The nanobody in this study covers a mixed patch on a glutaredoxin family protein from Citricoccus: a helical stretch rich in glutamate, and beside it a strand and loop that display a phenylalanine, a tryptophan and an aspartate. Structures and outcomes alike come from a prediction model, so every effect on binding is an informed guess that has not been measured.

Target sequence: MSDSSPDIMLLTRPECHLCAAARTTVARVCAEHGVAWREVSTTEEPALGERHSEEIPVLFIDGVQRDFWSIDADRLARLITAARTARQDPTP

Starting nanobody: DVQLQASGGGSVQAGGSLRLSCVASQNISDFISMGWYRQVPGSQRERVALINDVGSKYAGSVEGRFTISRDNAKNSIYLQMNNLKPEDSAVYYCRAPSYGGYWGQGTQVTVSS

In silico complex, binder last:
Amino acid sequence: MSDSSPDIMLLTRPECHLCAAARTTVARVCAEHGVAWREVSTTEEPALGERHSEEIPVLFIDGVQRDFWSIDADRLARLITAARTARQDPTP
Amino acid sequence: DVQLQASGGGSVQAGGSLRLSCVASQNISDFISMGWYRQVPGSQRERVALINDVGSKYAGSVEGRFTISRDNAKNSIYLQMNNLKPEDSAVYYCRAPSYGGYWGQGTQVTVSS
């Protein structure tokens, strides 16, 4: 169970109108799928924030950018399911 | 630093179309994203469209009417603007992520009713 959880991270910044809606969507979808998520502020990660400055808020799953600005709830759900399946597939 | 030159603006009647171009002084494949912003005098610049490796996103007011695209071979990005409305009148700027950032001159779009 714990090893099947993807690393879901939302990159945000202070005073970000799109970030509130993104938090709501990520929190809801992650709760529905029983997975944790974390928020990282550009104040904590300035270099990452500069690299993605035009894209914030940015959704990362297992270190890969998957969405930005407005987070699509249905797509996030599918990505969570896919990431869990990939972690639990038996090794041949 | 990168230098960006936007062009293609002009005057058009409501319902019309324009295509903006933005040429970069550096290889645009080096940027993770590029985009278009606009500014009406006396207001802050606002996001219009952004393209990156994930896809394209648009401000809600232009979604379905504008299309951003990128041509790495021509070192350019474009904004196709269809069904233009008077509220789309602004100076349009292209932008790339930069640790110094350049806005360039922009290009004026004027939509009359």

Residues are numbered sequentially along each chain, without an antibody numbering scheme, and every swap is in the binder. At the outset, the binder's CDR1 and CDR3 loops meet the helical stretch, while CDR2 reaches from there across target F68 and W69. Each mutant is built on the running best and compared with it, beginning with the starting nanobody.

What does V54D/K57R do in CDR2? Predicted binding is sharply reduced. Binder V54 lies against target Q65 and F68, while binder K57 forms a salt bridge with target D67, rests on F68 and W69, and hydrogen bonds to the S70 backbone. The mutant has no reliable pose, so its new contacts are unknown. Aspartate may suit the aromatic surface poorly, and arginine may keep lysine's charge without matching its fit.

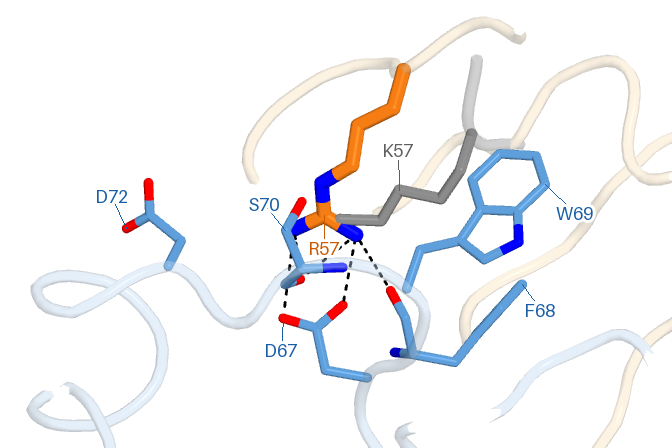
K57R near target D67, F68, W69 and S70, with the old side chain gray, the new one orange and target residues blue. The close-ups each come from a single predicted structure, whose polar contacts are dashed; the description keeps to bonds found in a majority of the models.

How does N52A/S56T/K57R, also in CDR2, compare? It is inferior by the score. Binder N52 hydrogen bonds to target E55 and leans on F68, which binder S56 only grazes. Alanine's side chain cannot make that bond, but with three swaps and an uncertain pose, this is only one candidate cause.

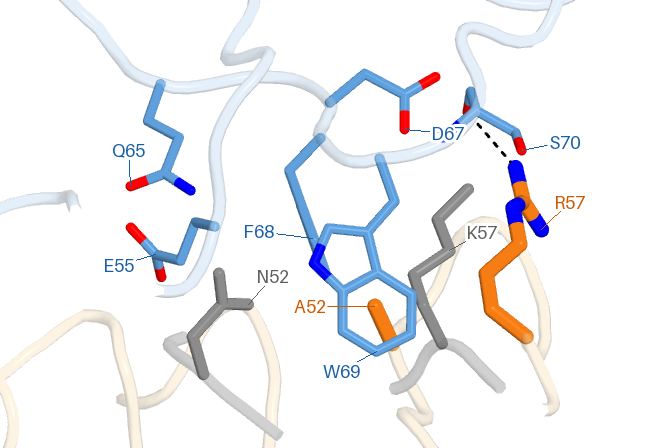
K57R and N52A with target E55, D67, F68 and W69.

What follows from N52P/Y58F? A large reduction in predicted binding follows, and the model cannot place the binder with confidence. Proline removes the amide that bonds to target E55 and may also distort CDR2. Binder Y58 only brushes target W69, so the loss of its hydroxyl seems the less likely explanation.

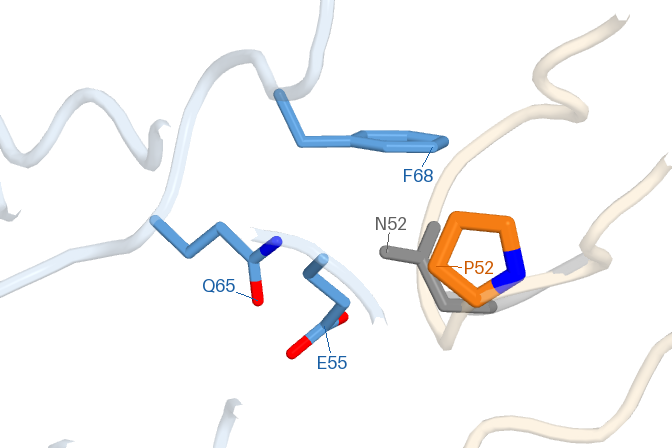
N52P, laid onto the earlier pose, near target E55, Q65 and F68.

How does K57L/Y58M fare? It is far inferior by the score, with no dependable pose. Leucine could in principle lie against target F68 and W69, but it offers no charge to D67 and no side-chain donor to the S70 backbone. That plausibly matters more than the swap at the lightly touching binder position 58.

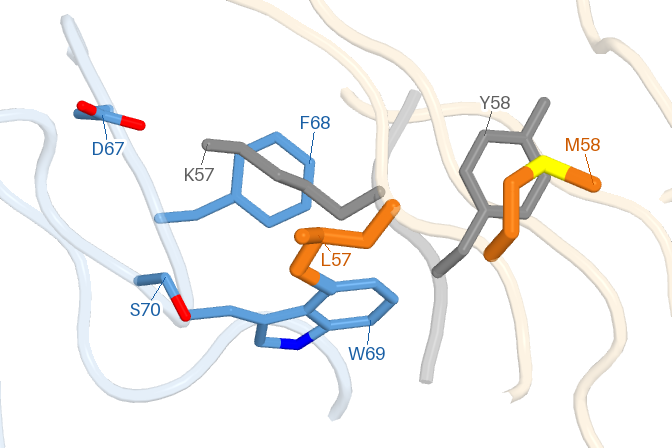
K57L and Y58M beside target D67, F68, W69 and S70.

What is the effect of N52Q/S56G/Y99S, spanning CDR2 and CDR3? Predicted binding is reduced, and the docking becomes uncertain. Glutamine keeps the amide but extends it by one carbon, perhaps misaligning it with target E55. Binder S56 and Y99 start out only skimming target F68 and E50, respectively, although their swaps may contribute too.

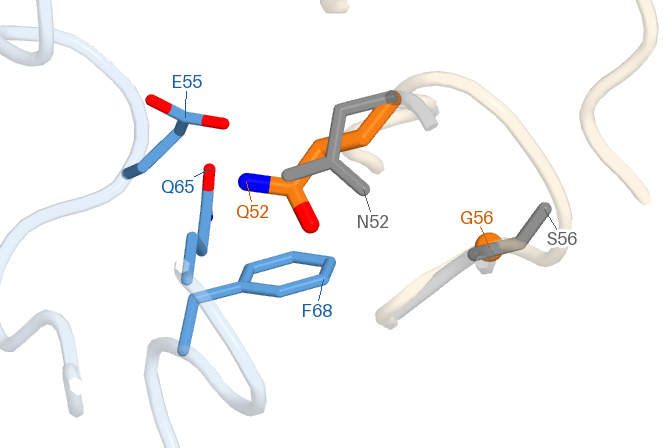
N52Q and S56G, laid onto the earlier pose, with target E55, Q65 and F68.

Where does L50K/K57M land? It lands below the running best by the score. Binder L50, in CDR2, bridges both halves of the site, touching target E54, E55, F68 and W69. Lysine might complement the glutamates yet fit the rings badly, while methionine at binder position 57 cannot form a salt bridge with target D67. No trustworthy pose emerges to test either idea.

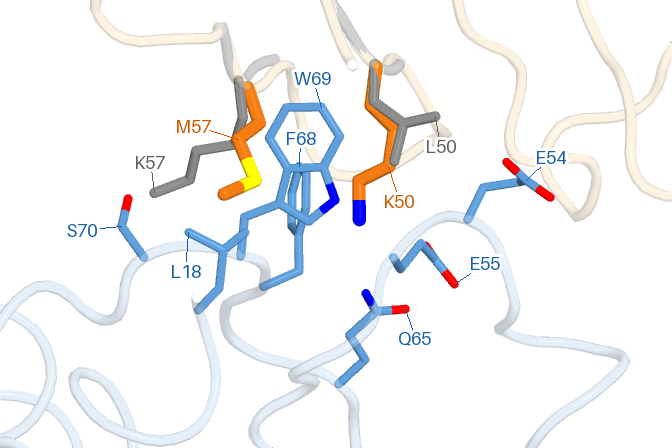
L50K and K57M, laid onto the earlier pose, among target E54, E55, F68 and W69.

What happens with L50I/Y58G? Predicted binding is again reduced, and the binder's placement is in doubt. Isoleucine is as hydrophobic as leucine but branches nearer the backbone, which could spoil the fit between the target's glutamates and rings. Glycine at binder position 58 may separately make the chain too flexible.

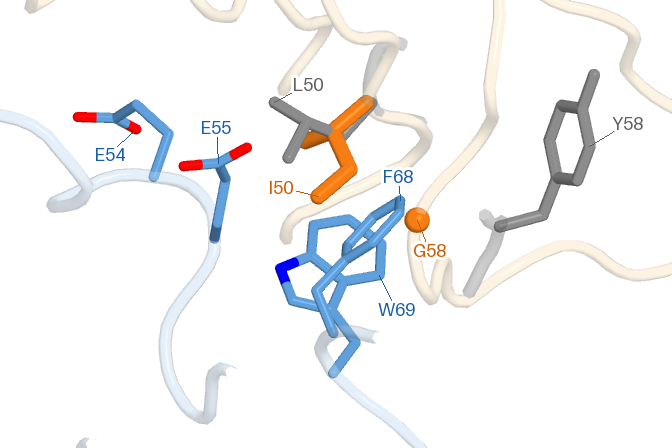
L50I and Y58G, laid onto the earlier pose, near target E54, E55, F68 and W69.

How does I32N/N52L/Y99N, with a swap in each CDR, perform? The score rates it inferior. Binder I32 sits against target R51, H52 and E55, and asparagine offers them less nonpolar surface. Leucine at binder position 52 resembles asparagine in size but cannot hydrogen bond to target E55. These remain guesses, since the mutant is not convincingly docked.

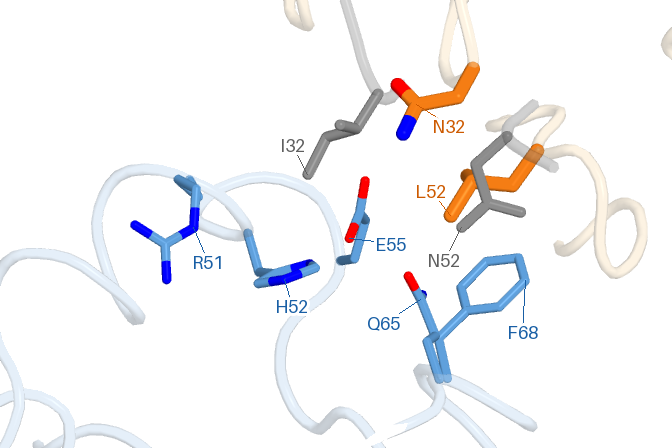
N52L and I32N with target R51, H52, E55 and F68.

What comes of N52T/R95Y? Predicted binding is greatly reduced, and no pose is credible. Binder R95, in CDR3, lies along target E54 and forms a salt bridge with it, which neutral tyrosine cannot reproduce. Threonine at binder position 52 may also be too short to reach target E55, so both neighboring glutamates could lose a partner.

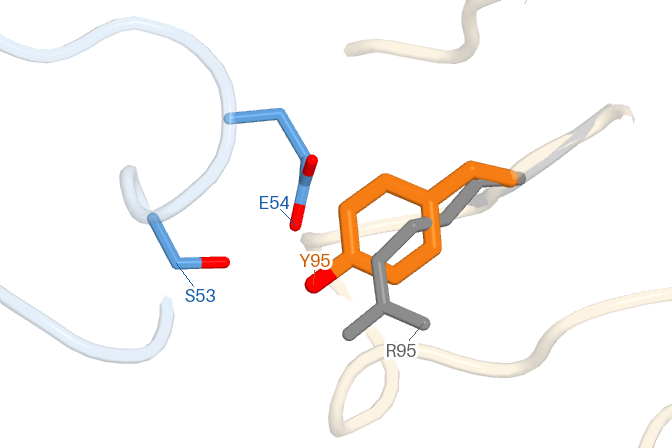
R95Y, laid onto the earlier pose, beside target S53 and E54.

How does N52A/K57R do with binder S56 left alone? It is inferior by the score and lacks a reliable pose, like the version that included S56T. The threonine is therefore not needed for the loss. Removing the bond to target E55, altering the partner of target D67, or both could account for it.

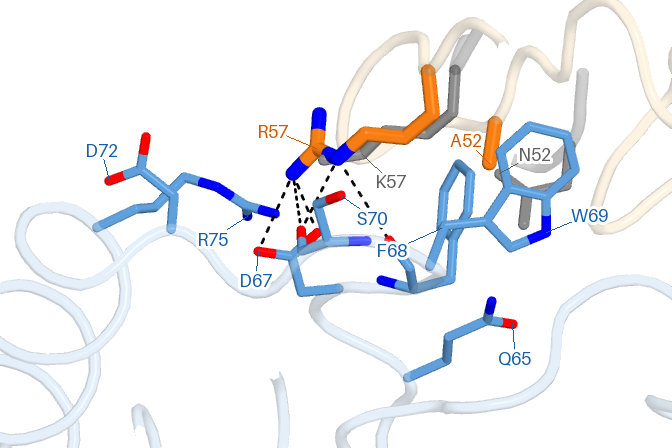
K57R and N52A near target D67, F68, W69 and S70.

What does Y58W/R95Y/Y99L bring? It brings reduced predicted binding and an unsettled pose. Binder Y58 and Y99 have only glancing contact with target W69 and E50, whereas R95 pairs its charge with target E54. Both mutants containing R95Y fare poorly, which is consistent with that salt bridge mattering, though neither isolates it.

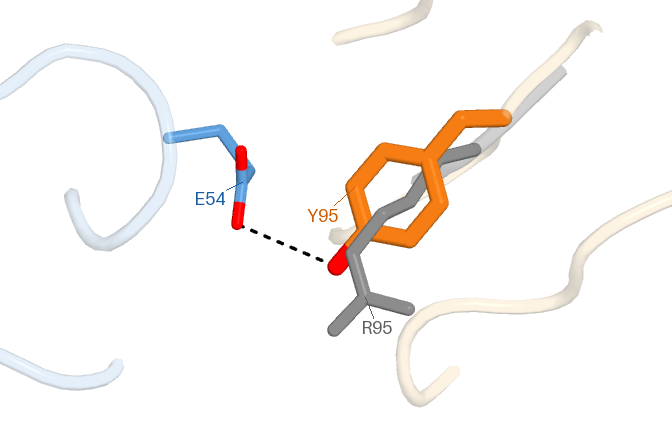
R95Y next to target E54.

What is the result of G55W/A59V in CDR2? This mutant is inferior by the score. Binder G55 and A59 scarcely reach target F68 and W69, so the old contacts explain little, and the new ones cannot be modelled reliably. The bulkier side chains may crowd the interface, or the turn may need glycine's backbone freedom.

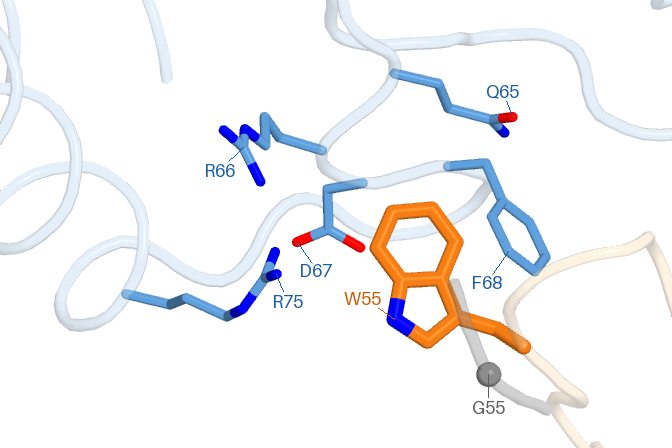
G55W near target Q65, R66, D67 and F68.

How does N52Q/S56N/Y99F turn out? Predicted binding is reduced by a wide margin, with no convincing pose. Glutamine again may misplace the amide that serves target E55. The drop exceeds that of N52Q/S56G/Y99S, so binder positions 56 and 99 seem to have some influence that their faint contacts do not explain.

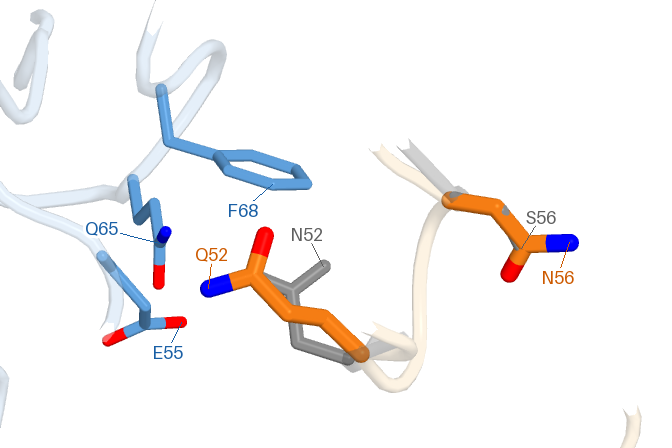
N52Q and S56N, laid onto the earlier pose, beside target E55, Q65 and F68.

What does the model make of L50P/V54A/Y99R? It scores the mutant as far inferior and cannot settle on a pose. Proline at binder position 50 may disrupt the strand, and both it and alanine at 54 offer less surface to target F68. Any attraction between the new arginine and target E50 is not enough to compensate.

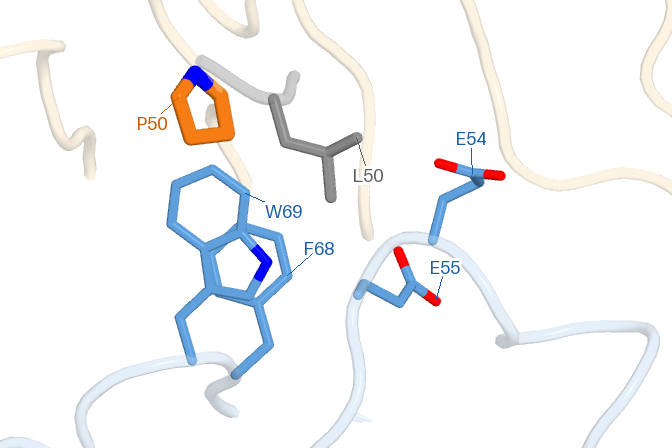
L50P among target E54, E55, F68 and W69.

What about I32V/V54H/K57V? Predicted binding is heavily reduced, and the pose is unreliable. The side chain facing target R51, H52 and E55 shrinks, a polar ring replaces the valine on target F68, and target D67 loses its positive partner. Any of these could contribute.

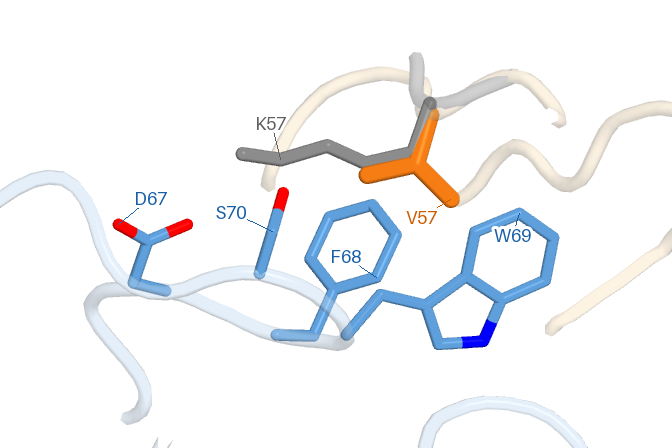
K57V, laid onto the earlier pose, with target D67, F68, W69 and S70.

How does I32Y/P97K, in CDR1 and CDR3, compare? Predicted binding is greatly improved, and this mutant becomes the running best. Binder P97 touches only target E54, whereas K97 keeps that contact, also lies against target E50 and forms a salt bridge with it. Binder Y32 gives up the isoleucine's contacts with target H52 and E55 but stays on R51, where an aromatic ring can suit an arginine. The added charge pair on this acidic helix is an appealing explanation, though the two swaps share the credit.

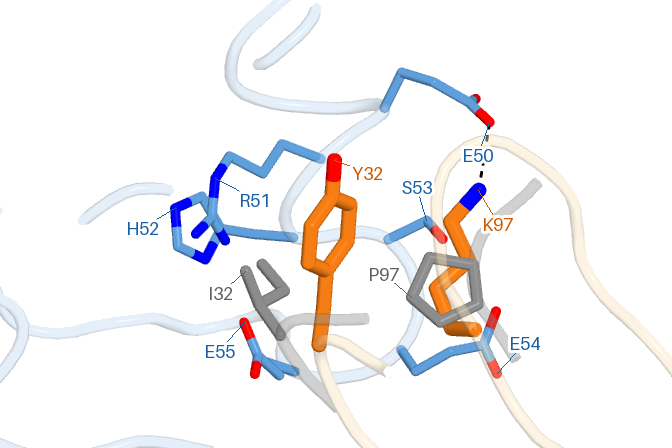
P97K and I32Y along target residues E50 to E55.

What does D30S/S56D/Y58T do on top of I32Y/P97K? It is superior by the score, and all three swaps join the running best. The contacts do not explain the gain. Binder position 30, in CDR1, has no consistent target contact before or after, and positions 56 and 58 still only graze target F68 and W69. An indirect effect on loop shape or charge distribution is possible.

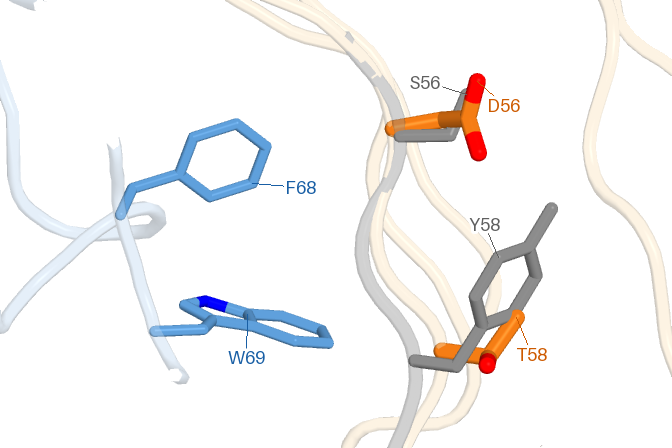
S56D and Y58T near target F68 and W69.

What happens when Y32L/N52A/D56T is made in that design? Predicted binding is strongly reduced, so the running best stands. Binder L32 still meets target R51, and T56 stays at the fringe of F68. Binder A52 remains on target F68 but loses the hydrogen bond to E55, and the unchanged K97 no longer lies against target E50. The missing bond and a shifted fit along the helix are likely contributors.

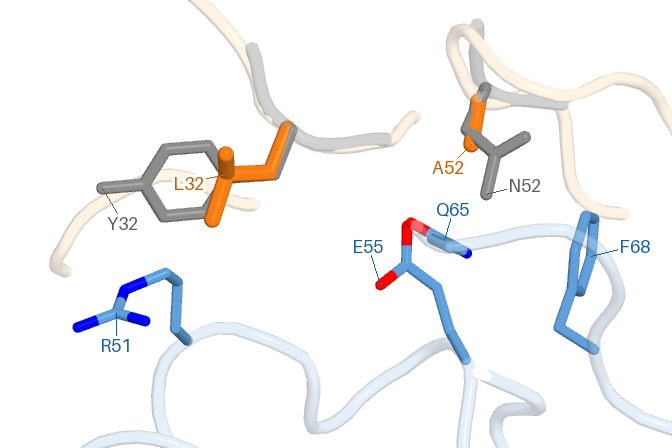
N52A and Y32L with target R51, E55, Q65 and F68.

How does Y32R/V54D fare? It is far inferior by the score, and neither swap is kept. Binder R32 touches target R51, H52 and E55, but brings its positive charge close to that of R51. Binder V54 rests on target Q65, R66 and F68 in the running best, whereas D54 keeps only the first two. Binder K97 again loses its close fit against target E50. Charge repulsion and lost contact with the ring probably outweigh the extra contacts at position 32.

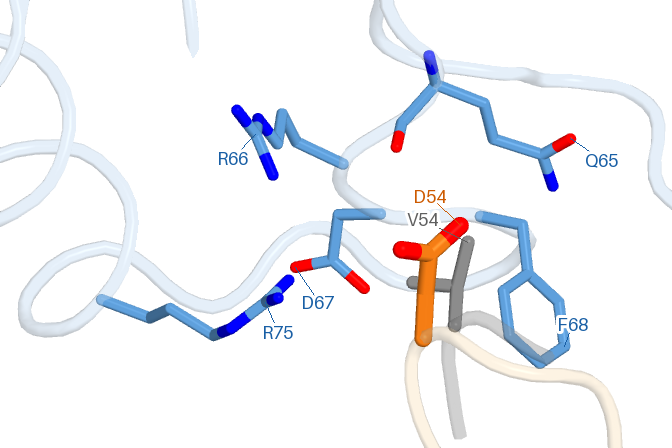
V54D beside target Q65, R66, D67 and F68.

The best design overall is thus D30S/I32Y/S56D/Y58T/P97K, which is far superior to the start by the score and has a confidently predicted interface.

Final nanobody: DVQLQASGGGSVQAGGSLRLSCVASQNISSFYSMGWYRQVPGSQRERVALINDVGDKTAGSVEGRFTISRDNAKNSIYLQMNNLKPEDSAVYYCRAKSYGGYWGQGTQVTVSS

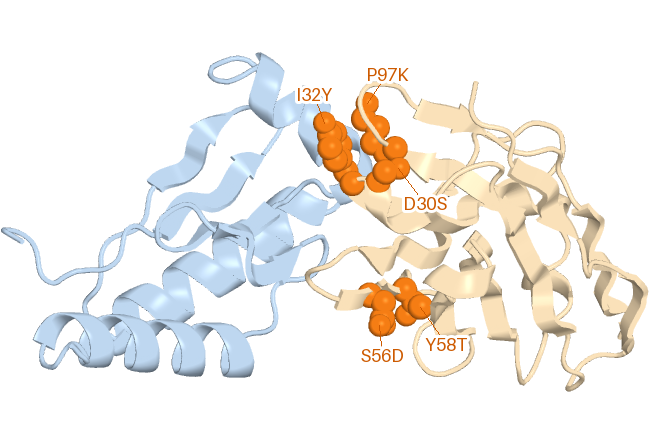
The whole final complex, with the target pale blue, the binder pale orange and the side chains that differ from the start as orange spheres.

On the target's acidic helix, the predictions favor a positive or hydrogen-bonding partner for each glutamate. Binder K97 forms a salt bridge with target E50 and hydrogen bonds to its backbone. Binder R95 pairs with target E54, which also takes a hydrogen bond from framework Y37, and binder N52 bonds to target E55, with S33 resting alongside. Target R51 interrupts the negative surface, and the favored design meets it with a neutral aromatic ring at binder position 32.

Over target F68 and W69, the predictions favor compact hydrophobic side chains at binder L50 and V54, plus a lysine at 57 that can lie on both rings while reaching target D67 and the S70 backbone. Framework R47 also touches target W69 and bonds to the I56 backbone, despite the like charge of target R13 nearby. Binder positions 30, 56 and 58 are peripheral and accept serine, aspartate and threonine together.

The predictions argue against a positive charge beside target R51, an aspartate against F68, proline at binder position 50 or 52, and bulk at 55 and 59. Every mutant that replaces binder L50, N52, V54, K57 or R95 scores lower, even when the replacement is chemically similar. Because swaps always come in groups, these preferences for single positions remain inferences.